Interviewer: The target is a glutathione transferase from rosids: MGERGDVALVHACEEKLEKVFDVYEERLSKSSYLAGEAFTLADLSHLPGIRYLIDEVKLGHLVTERKNVNAWWKDISNRPAWKKLMSLASDY

The starting antibody Fv, numbered sequentially along each chain, is: VH: EVQLVESGGGLVQPGGSLRLSCAASGFTFSDYSMHWVRQAPGKGLEWVAYIRIYRNRTYYADSVKGRFTISADTSKNTAYLQMNSLRAEDTAVYYCARALDPISVGAFAYWGQGTLVTVSS VL: DIQMTQSPSSLSASVGDRVTITCRASQSITFGLAWYQQKPGKAPKLLIYSATSLQSGVPSRFSGSRSGTDFTLTISSLQPEDFATYYCQQDYSVDLTFGQGTKVEIK

Predicted starting complex, target first:
């Protein structure tokens, strides 16, 4: 795939991800977390993928353009439970 | 060679309107994010707005929301900043800038020369 | 909004000096930081992107580093052409906030 084809592929993937994050933005406008008012595994399961999206793929604007998704990301990514879980995963 | 050339600056009264243009060349215009950044006389840089042209997505600084509109015309390789309800604090040199690559919204690798907007009675 | 606090606001240094400019983010921005140089009457010029990556065509005496939310631009040996104002900018969040600037005067 050429460089132009690679850009077009990334932009098409970006379009699909925007639809997903729009659904999240609507849900998070009505609740603190994805499954309700409490943090659960539903939120936790997003940490590896969204961190990769922001840090490695440089698509962080998909998160930070959306007020409620951004606030949610800031909350879940700073939790000690995430850090403890990642420490336990490294033994595996 | 990437080039960005702003135009449309000038003197305008408070409450007035002005449209800035940023003519772009040397790259695939529709693939990138284009930005406006302003600098008031003797002051620092302030980001104003961007457009992700390929998605037609826009985002604005709170200081200009509802008054400014960023747009792009891919047939002319030109980005625009429509500025309405201008205030004295909008007086600045306005730069257009392009993102470093077609994926991210920053950093700003290419800048135009700037165009001066003066809002004064 | 992510606030970018730049220090010092100005400094004077001699040719050949090592110059360090610091920028602190009000929250984690990972490596989403750029450094710009601006000379009077000119547009800014990108020096460093992604906190540590040197932009093409920029002299190797410029370098960037990160420690947590503290970011540093270093000029290893100041040259007469380095007289300018330097800005940091976070590009982690879409508000794309600049620091207030640091004016470097060569004595």
């Amino acid at each position: 795939m050429g460089e132009r084809g690679d850009v077009a592929l990334v932009h098409a993937c970006e379009e699909k991800l925007e639809k997903v994050f729009d659904v999240y933005e609507e849900r998070l406008s009505k609740s603190s977390y994805l499954a309700g008012e409490a943090f659960t595994l539903a939120d936790l399961s997003h940490l590896p993928g969204i961190r990769y999206l922001i840090d490695e793929v440089k698509l962080g604007h998909l998160v930070t353009e959306r007020k409620n998704v951004n606030a949610w990301w800031k909350d879940i990514s700073n939790r000690p439970a995430w850090k403890k879980l990642m420490s336990l995963a490294s033994d595996y | 060679e990437v080039q960005l050339v702003e135009s449309g600056g000038g003197l305008v009264q408070p409450g007035g309107s002005l449209r800035l243009s940023c003519a772009a060349s040397g790259f695939t215009f529709s693939d990138y994010s284009m930005h406006w950044v302003r600098q008031a006389p003797g002051k620092g840089l302030e980001w104003v707005a961007y457009i992700r042209i390929y998605r037609n997505r826009t985002y604005y600084a709170d200081s200009v929301k509802g008054r400014f509109t960023i747009s792009a015309d891919t047939s002319k390789n030109t980005a625009y900043l429509q500025m309405n309800s201008l205030r004295a604090e909008d007086t600045a040199v306005y730069y257009c800038a392009r993102a470093l690559d077609p994926i991210s919204v920053g950093a700003f690798a290419y800048w135009g020369q700037g165009t001066l907007v003066t809002v004064s009675s | 909004d992510i606030q970018m606090t730049q220090s010092p606001s100005s400094l004077s240094a001699s040719v050949g000096d090592r110059v360090t400019i610091t920028c602190r983010a009000s929250q984690s921005i990972t490596f989403g930081l750029a450094w710009y140089q601006q000379k009077p009457g000119k547009a800014p010029k990108l020096l460093i992107y992604s906190a540590t990556s040197l932009q093409s065509g920029v002299p190797s005496r410029f370098s960037g580093s990160r420690s947590g939310t503290d970011f540093t631009l270093t000029i290893s040996s100041l040259q007469p052409e380095d007289f300018a104002t330097y800005y940091c900018q976070q590009d982690y969040s879409v508000d794309l906030t600049f620091g207030q600037g640091t004016k470097v005067e060569i004595k």

Designer: All structures and binding outcomes here are computed predictions, and none has been measured.

Interviewer: The first design combines heavy D101S/A107L with light G32T/Y92D. Of these, only light Y92 has steady contacts, resting against target I54 and hydrogen-bonding to W73. Is the binder improved?

Designer: It appears not; predicted binding worsens sharply, with no reliable pose. Trading an aromatic ring for a short acid may remove useful packing, but the other edits could also disturb the loops.

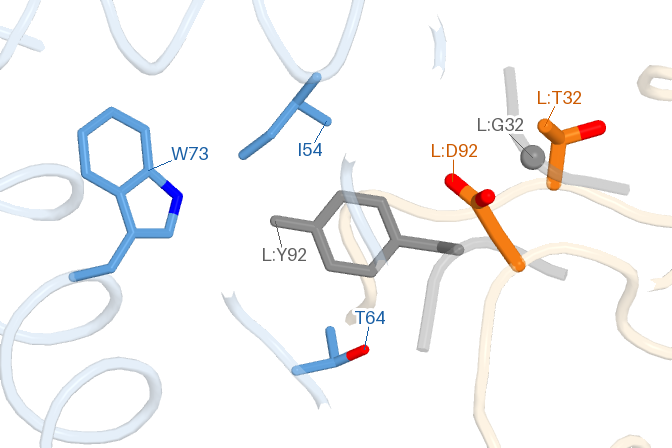
Light Y92D and G32T with target I54, T64 and W73; close-ups show old side chains in gray, new ones in orange and target residues in blue. In every panel, a dashed line is a polar contact in that particular model; the text goes by what most predictions agree on, which may be fewer bonds.

Interviewer: Heavy Y50 hydrogen-bonds to target E65, heavy Y54 lies against H11 and E14, heavy R57 sits near the like-charged R66, and heavy P102 touches V7 and H11. Does heavy Y50P/Y54F/R57K/P102E undermine what the parent sequence does well?

Designer: Yes, the prediction is far worse, and no placement is trustworthy. Proline might distort the strand leading into CDR-H2, and glutamate may suit target V7 poorly, though neither effect is isolated.

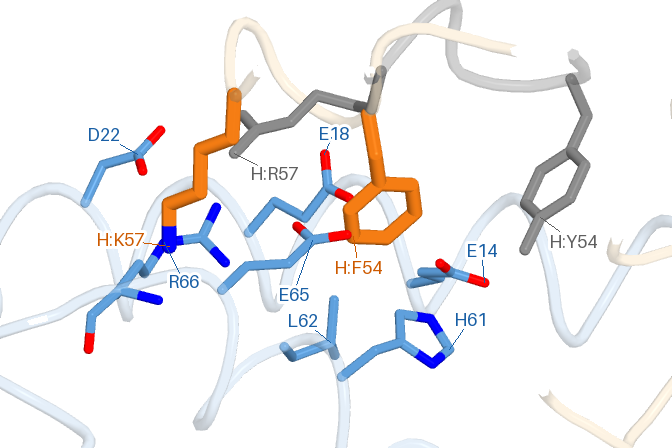
Heavy Y54F and R57K laid onto the earlier pose, with target E14, E18, E65 and R66.

Interviewer: Heavy R52 forms salt bridges with target E14, E18 and E65 and leans on H61. Explain whether heavy R52Y gains or loses affinity.

Designer: It loses a great deal of predicted affinity, and its position becomes uncertain. Tyrosine has no positive charge to offer this cluster of glutamates, which probably accounts for the loss.

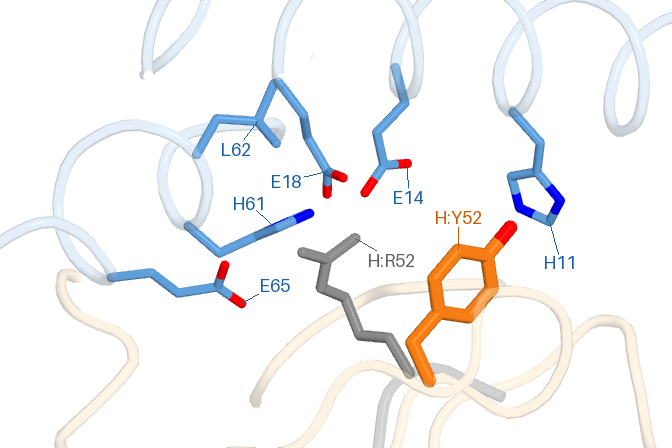
Heavy R52Y laid onto the earlier pose, with target E14, E18, H61 and E65.

Interviewer: Next is heavy Y54F/Y59F/P102T/I103R. Heavy Y54 hydrogen-bonds to target E14, heavy Y59 rests on E65, heavy P102 touches V7 and bonds to H11 through its backbone, and heavy I103 contacts V10 and L59. Does this improve the binder?

Designer: It appears so; predicted binding is better, and this becomes the parent sequence. Heavy F54 still covers target H11 and E14, heavy F59 stays on E65, and heavy T102 stays on V7, although the hydrogen bonds from positions 54 and 102 disappear. Heavy R103 keeps target V10, leaves L59 and hydrogen-bonds to the V57 backbone. Meanwhile, heavy R52 gives up its bridges to target E18 and E65 and gains a hydrogen bond to H61.

Arginine may suit heavy 103 because its stem can pack while its tip reaches polar atoms, but no edit can take the credit alone.

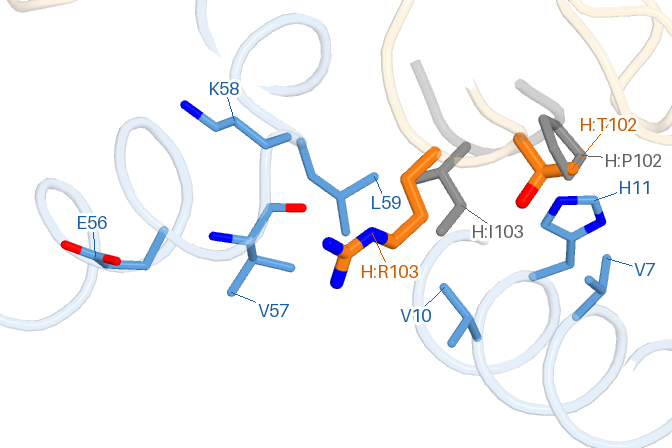
Heavy I103R and P102T with target V7, V10, H11, V57 and L59.

Interviewer: Heavy F59 now lies against target E65. Does heavy F59L undermine the parent sequence?

Designer: Yes, severely, according to the prediction, which yields no dependable pose. Leucine is shorter and branched, so it may not reach across target E65 as the rings do.

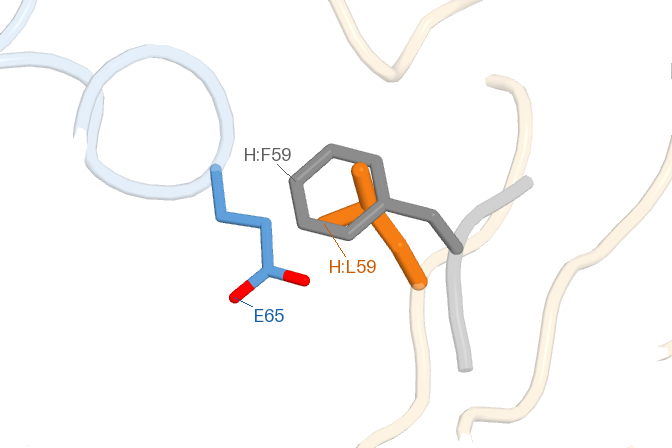
Heavy F59L with target E65.

Interviewer: Heavy F59R replaces that same ring on target E65. Does it gain or lose affinity?

Designer: It gains predicted affinity and is carried forward as the parent sequence. Heavy R59 hydrogen-bonds to the backbone of target E65. Light Y92 picks up packing on target T64, while light S93 loses it, and heavy Y50 loses its hydrogen bond to E65. Arginine's reach and hydrogen-bonding tip plausibly help. Its charge may also suit this acidic area, though it makes no modelled salt bridge.

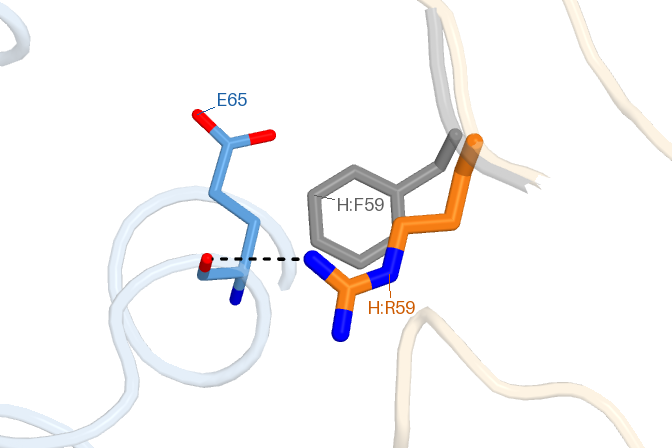
Heavy F59R with target E65.

Interviewer: Light Y92 now nestles against target I54 and T64, hydrogen-bonding to W73 and, through a backbone contact, to T64. Is the binder improved by light Y92W?

Designer: It appears not; predicted binding drops steeply and the pose is unresolved. Tryptophan is bulkier and lacks the hydroxyl, so being aromatic may not be enough here.

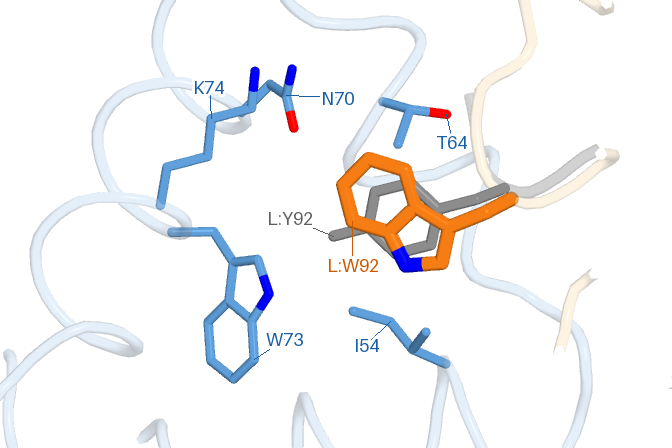
Light Y92W with target I54, T64 and W73.

Interviewer: Consider heavy T28S/F54E/R55F with light S50Y. Heavy T28 has no lasting contact, heavy F54 covers target H11 and E14, heavy R55 touches E15 and pairs with E18, and light S50 hydrogen-bonds to K58. Does this undermine the parent sequence?

Designer: Yes, it is predicted to fare much worse, without a credible pose. Adding an acid and removing a base beside a glutamate-rich helix could create repulsion, though the other edits may contribute.

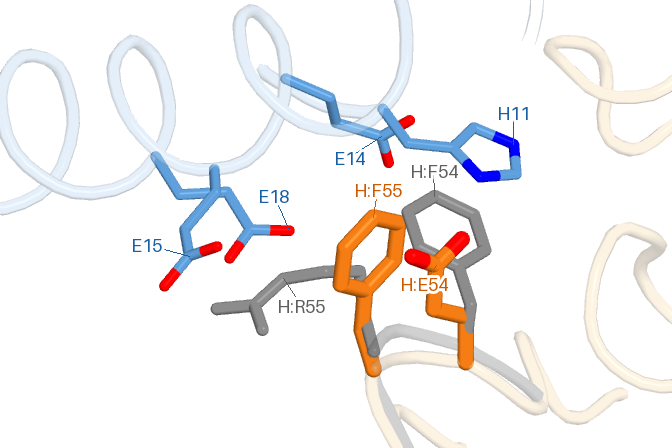
Heavy R55F and F54E laid onto the earlier pose, with target H11, E14, E15 and E18.

Interviewer: In the parent sequence, heavy R103's only steady contact is with target V10. Explain how heavy R103F affects affinity.

Designer: Predicted affinity falls heavily, and no clear arrangement emerges. The V10 contact alone does not explain that. Since both isoleucine and arginine are accommodated, a broad, rigid ring may simply be the wrong shape.

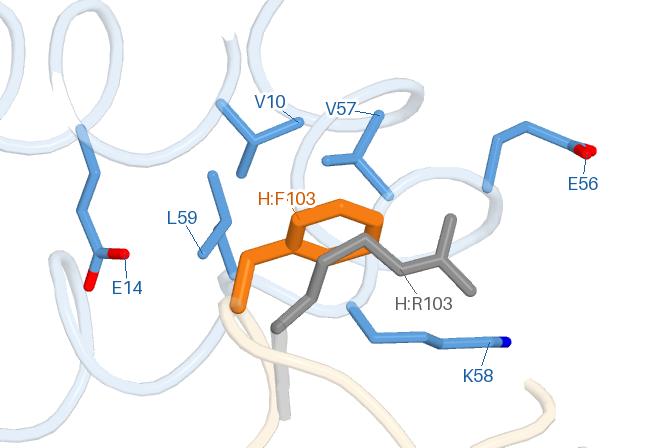
Heavy R103F with target V10, V57 and L59.

Interviewer: Heavy R52 currently forms a salt bridge with target E14 and both touches and hydrogen-bonds to H61. Does heavy R52W improve things?

Designer: It appears not; modelled binding is far poorer, with no settled pose. Tryptophan could in principle stack on histidine, but like tyrosine it cannot replace the charge pairing with target E14.

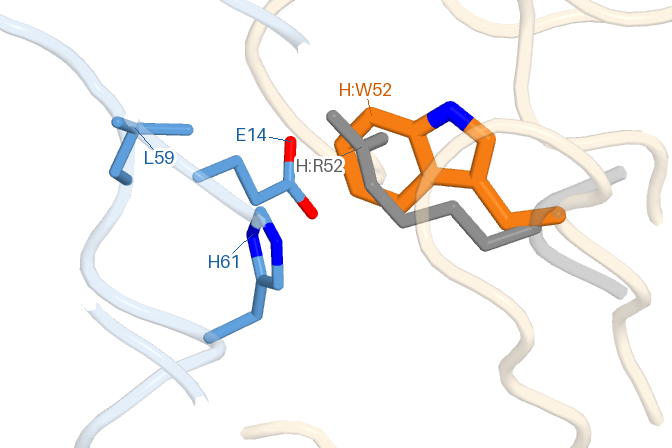
Heavy R52W laid onto the earlier pose, with target E14, L59 and H61.

Interviewer: Now take heavy R55Y/R57V/T102W with light V94Q. Heavy R55 pairs with target E18, heavy R57 now pairs with E18 and E65, and heavy T102 touches V7. Light V94 sits against target H61, T64 and E65. Is the parent sequence undermined?

Designer: Yes, by a wide predicted margin, and the binder cannot be placed reliably. Losing both arginines is a plausible cause, but so is crowding from the larger residues at heavy 102 and light 94.

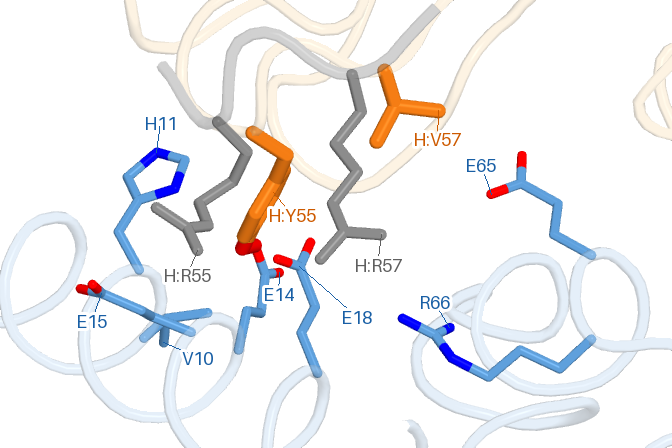
Heavy R55Y and R57V with target E15, E18, E65 and R66.

Interviewer: Light Y92H puts a smaller ring where tyrosine meets target I54, T64 and W73. Is affinity gained or lost?

Designer: Much is lost in the prediction, and the pose is doubtful. Histidine may fall short of target W73 and offer I54 less nonpolar surface. Together with the tryptophan result, this suggests a need for tyrosine's particular length and shape.

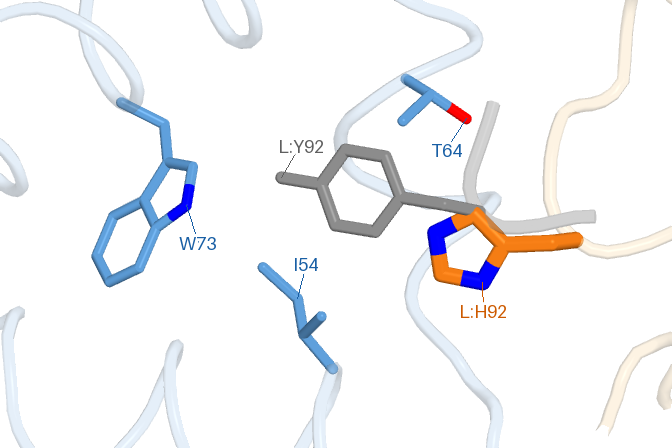
Light Y92H with target I54, T64 and W73.

Interviewer: Heavy V105 rests against target H61. Is the binder improved by heavy V105F?

Designer: It appears not; expected binding is much weaker, with no convincing pose. Heavy R52 and light V94 also touch target H61, so there may be little room for a ring.

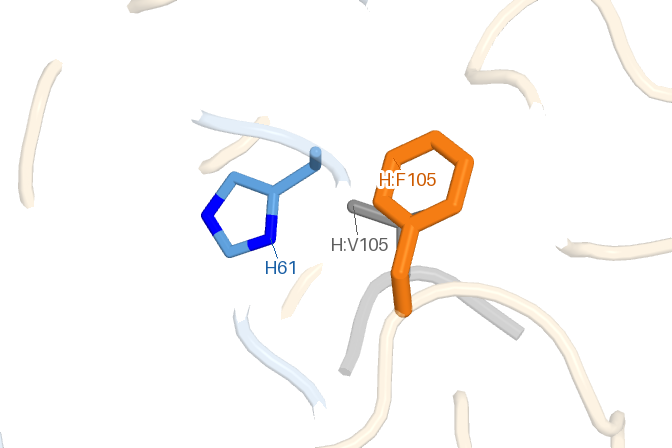
Heavy V105F with target H61.

Interviewer: Another design joins heavy R59Y with light T30L/T52S/Y92D. Heavy R59 bonds to the target E65 backbone, light T30 hydrogen-bonds to D55, light T52 has no regular partner, and light Y92 contacts I54, T64 and W73. Does it undermine the parent sequence?

Designer: Yes, the computed result is far worse and leaves the pose undetermined. Tyrosine at heavy 59 is compatible with the starting complex, so I suspect the loss of the light T30 hydroxyl or the light Y92 ring, without being able to separate them.

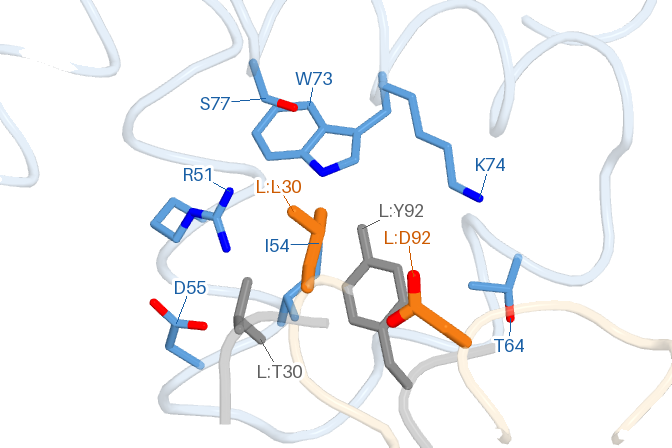
Light Y92D and T30L with target I54, D55, T64 and W73.

Interviewer: What about heavy T102P/V105S with light Y92D/V94A? The old heavy residues touch target V7 and H61, and the light pair covers I54, H61, T64, E65 and W73. Does affinity rise or fall?

Designer: It is predicted to fall a long way, with no pose to rely on. Proline merely restores the starting residue. The other edits all remove nonpolar surface, which could leave the area around target H61 and T64 underpacked.

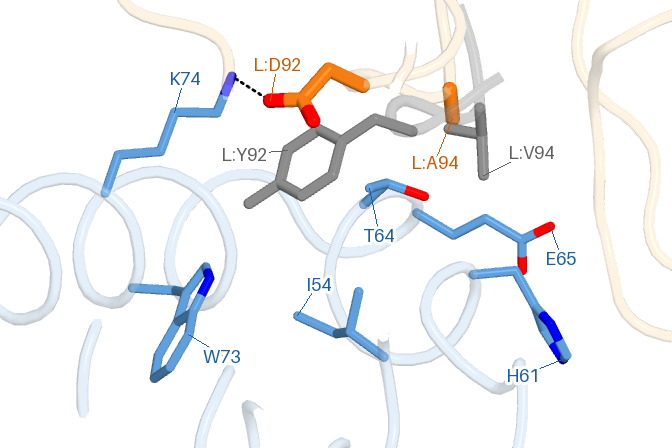
Light Y92D and V94A with target I54, H61, T64, E65 and W73.

Interviewer: Heavy D31 lies against target V7 and H11, heavy R55 pairs with E18, heavy S104 grazes K58, and light S50 hydrogen-bonds to that lysine. Does heavy D31N/R55G/S104E with light S50R improve the binder?

Designer: It appears not; predicted binding deteriorates greatly and the placement is uncertain. Glycine cannot form the salt bridge to target E18, and light R50 might repel K58. The individual effects remain unknown.

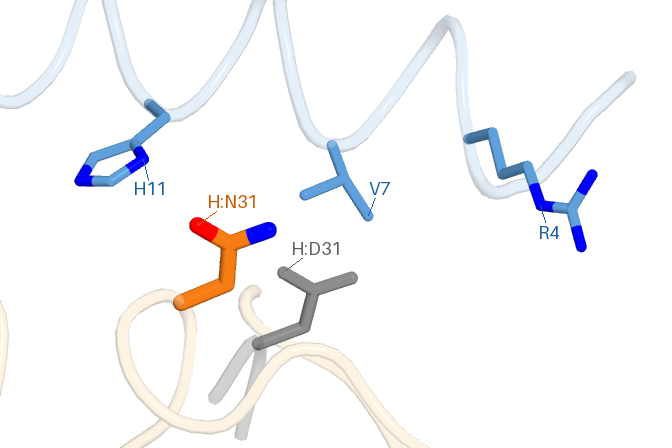
Heavy D31N with target R4, V7 and H11.

Interviewer: Heavy R52T puts a small polar residue in place of the arginine that holds target E14 and H61. Does that undermine the parent sequence?

Designer: Yes, the predicted loss is large, again with no secure pose. Small and large neutral replacements all do poorly, which points to a need for positive charge on a long side chain.

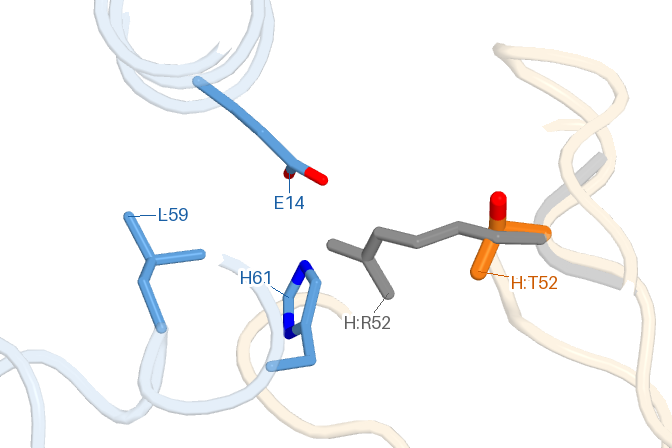
Heavy R52T laid onto the earlier pose, with target E14, L59 and H61.

Interviewer: Which design comes out best overall?

Designer: The one carrying heavy Y54F/Y59R/P102T/I103R, with the light chain unchanged. It is predicted to bind better than the start, with moderate confidence in its interface. Its sequence is: VH: EVQLVESGGGLVQPGGSLRLSCAASGFTFSDYSMHWVRQAPGKGLEWVAYIRIFRNRTRYADSVKGRFTISADTSKNTAYLQMNSLRAEDTAVYYCARALDTRSVGAFAYWGQGTLVTVSS VL: DIQMTQSPSSLSASVGDRVTITCRASQSITFGLAWYQQKPGKAPKLLIYSATSLQSGVPSRFSGSRSGTDFTLTISSLQPEDFATYYCQQDYSVDLTFGQGTKVEIK

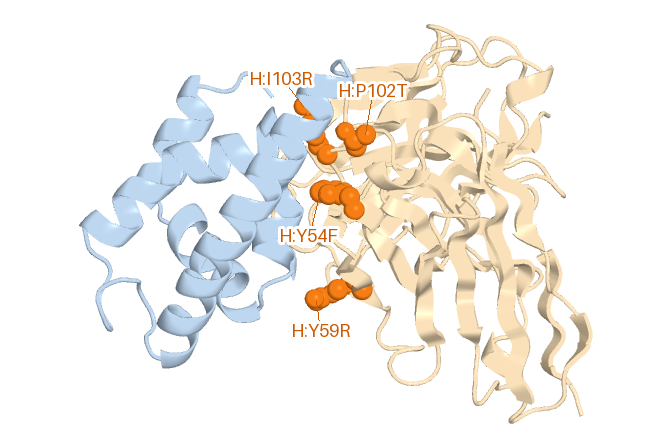
The final complex, with the target in pale blue, the binder in pale orange and side chains that differ from the start as orange spheres.

Interviewer: What does this target want from a binder?

Designer: The predictions favor arginines in CDR-H2 facing the acidic patch of target E14, E18 and E65. The clearest evidence is for heavy R52, which pairs with E14, and heavy R59, which reaches the E65 backbone. Heavy R55 and R57 add salt bridges, but they change only in combined edits, so their importance is less certain.

Around that patch, the predictions favor closely fitted shapes: light Y92 against target I54, T64 and W73, and compact valines at heavy 105 and light 94 against H61. The best design also places heavy F54 over target H11 and E14, heavy T102 on V7 and heavy R103 on V10, a set supported only as a group.

They argue against neutral residues at heavy 52, leucine at heavy 59, phenylalanine at heavy 103 or 105, and swapping light Y92 for either a larger or a smaller ring.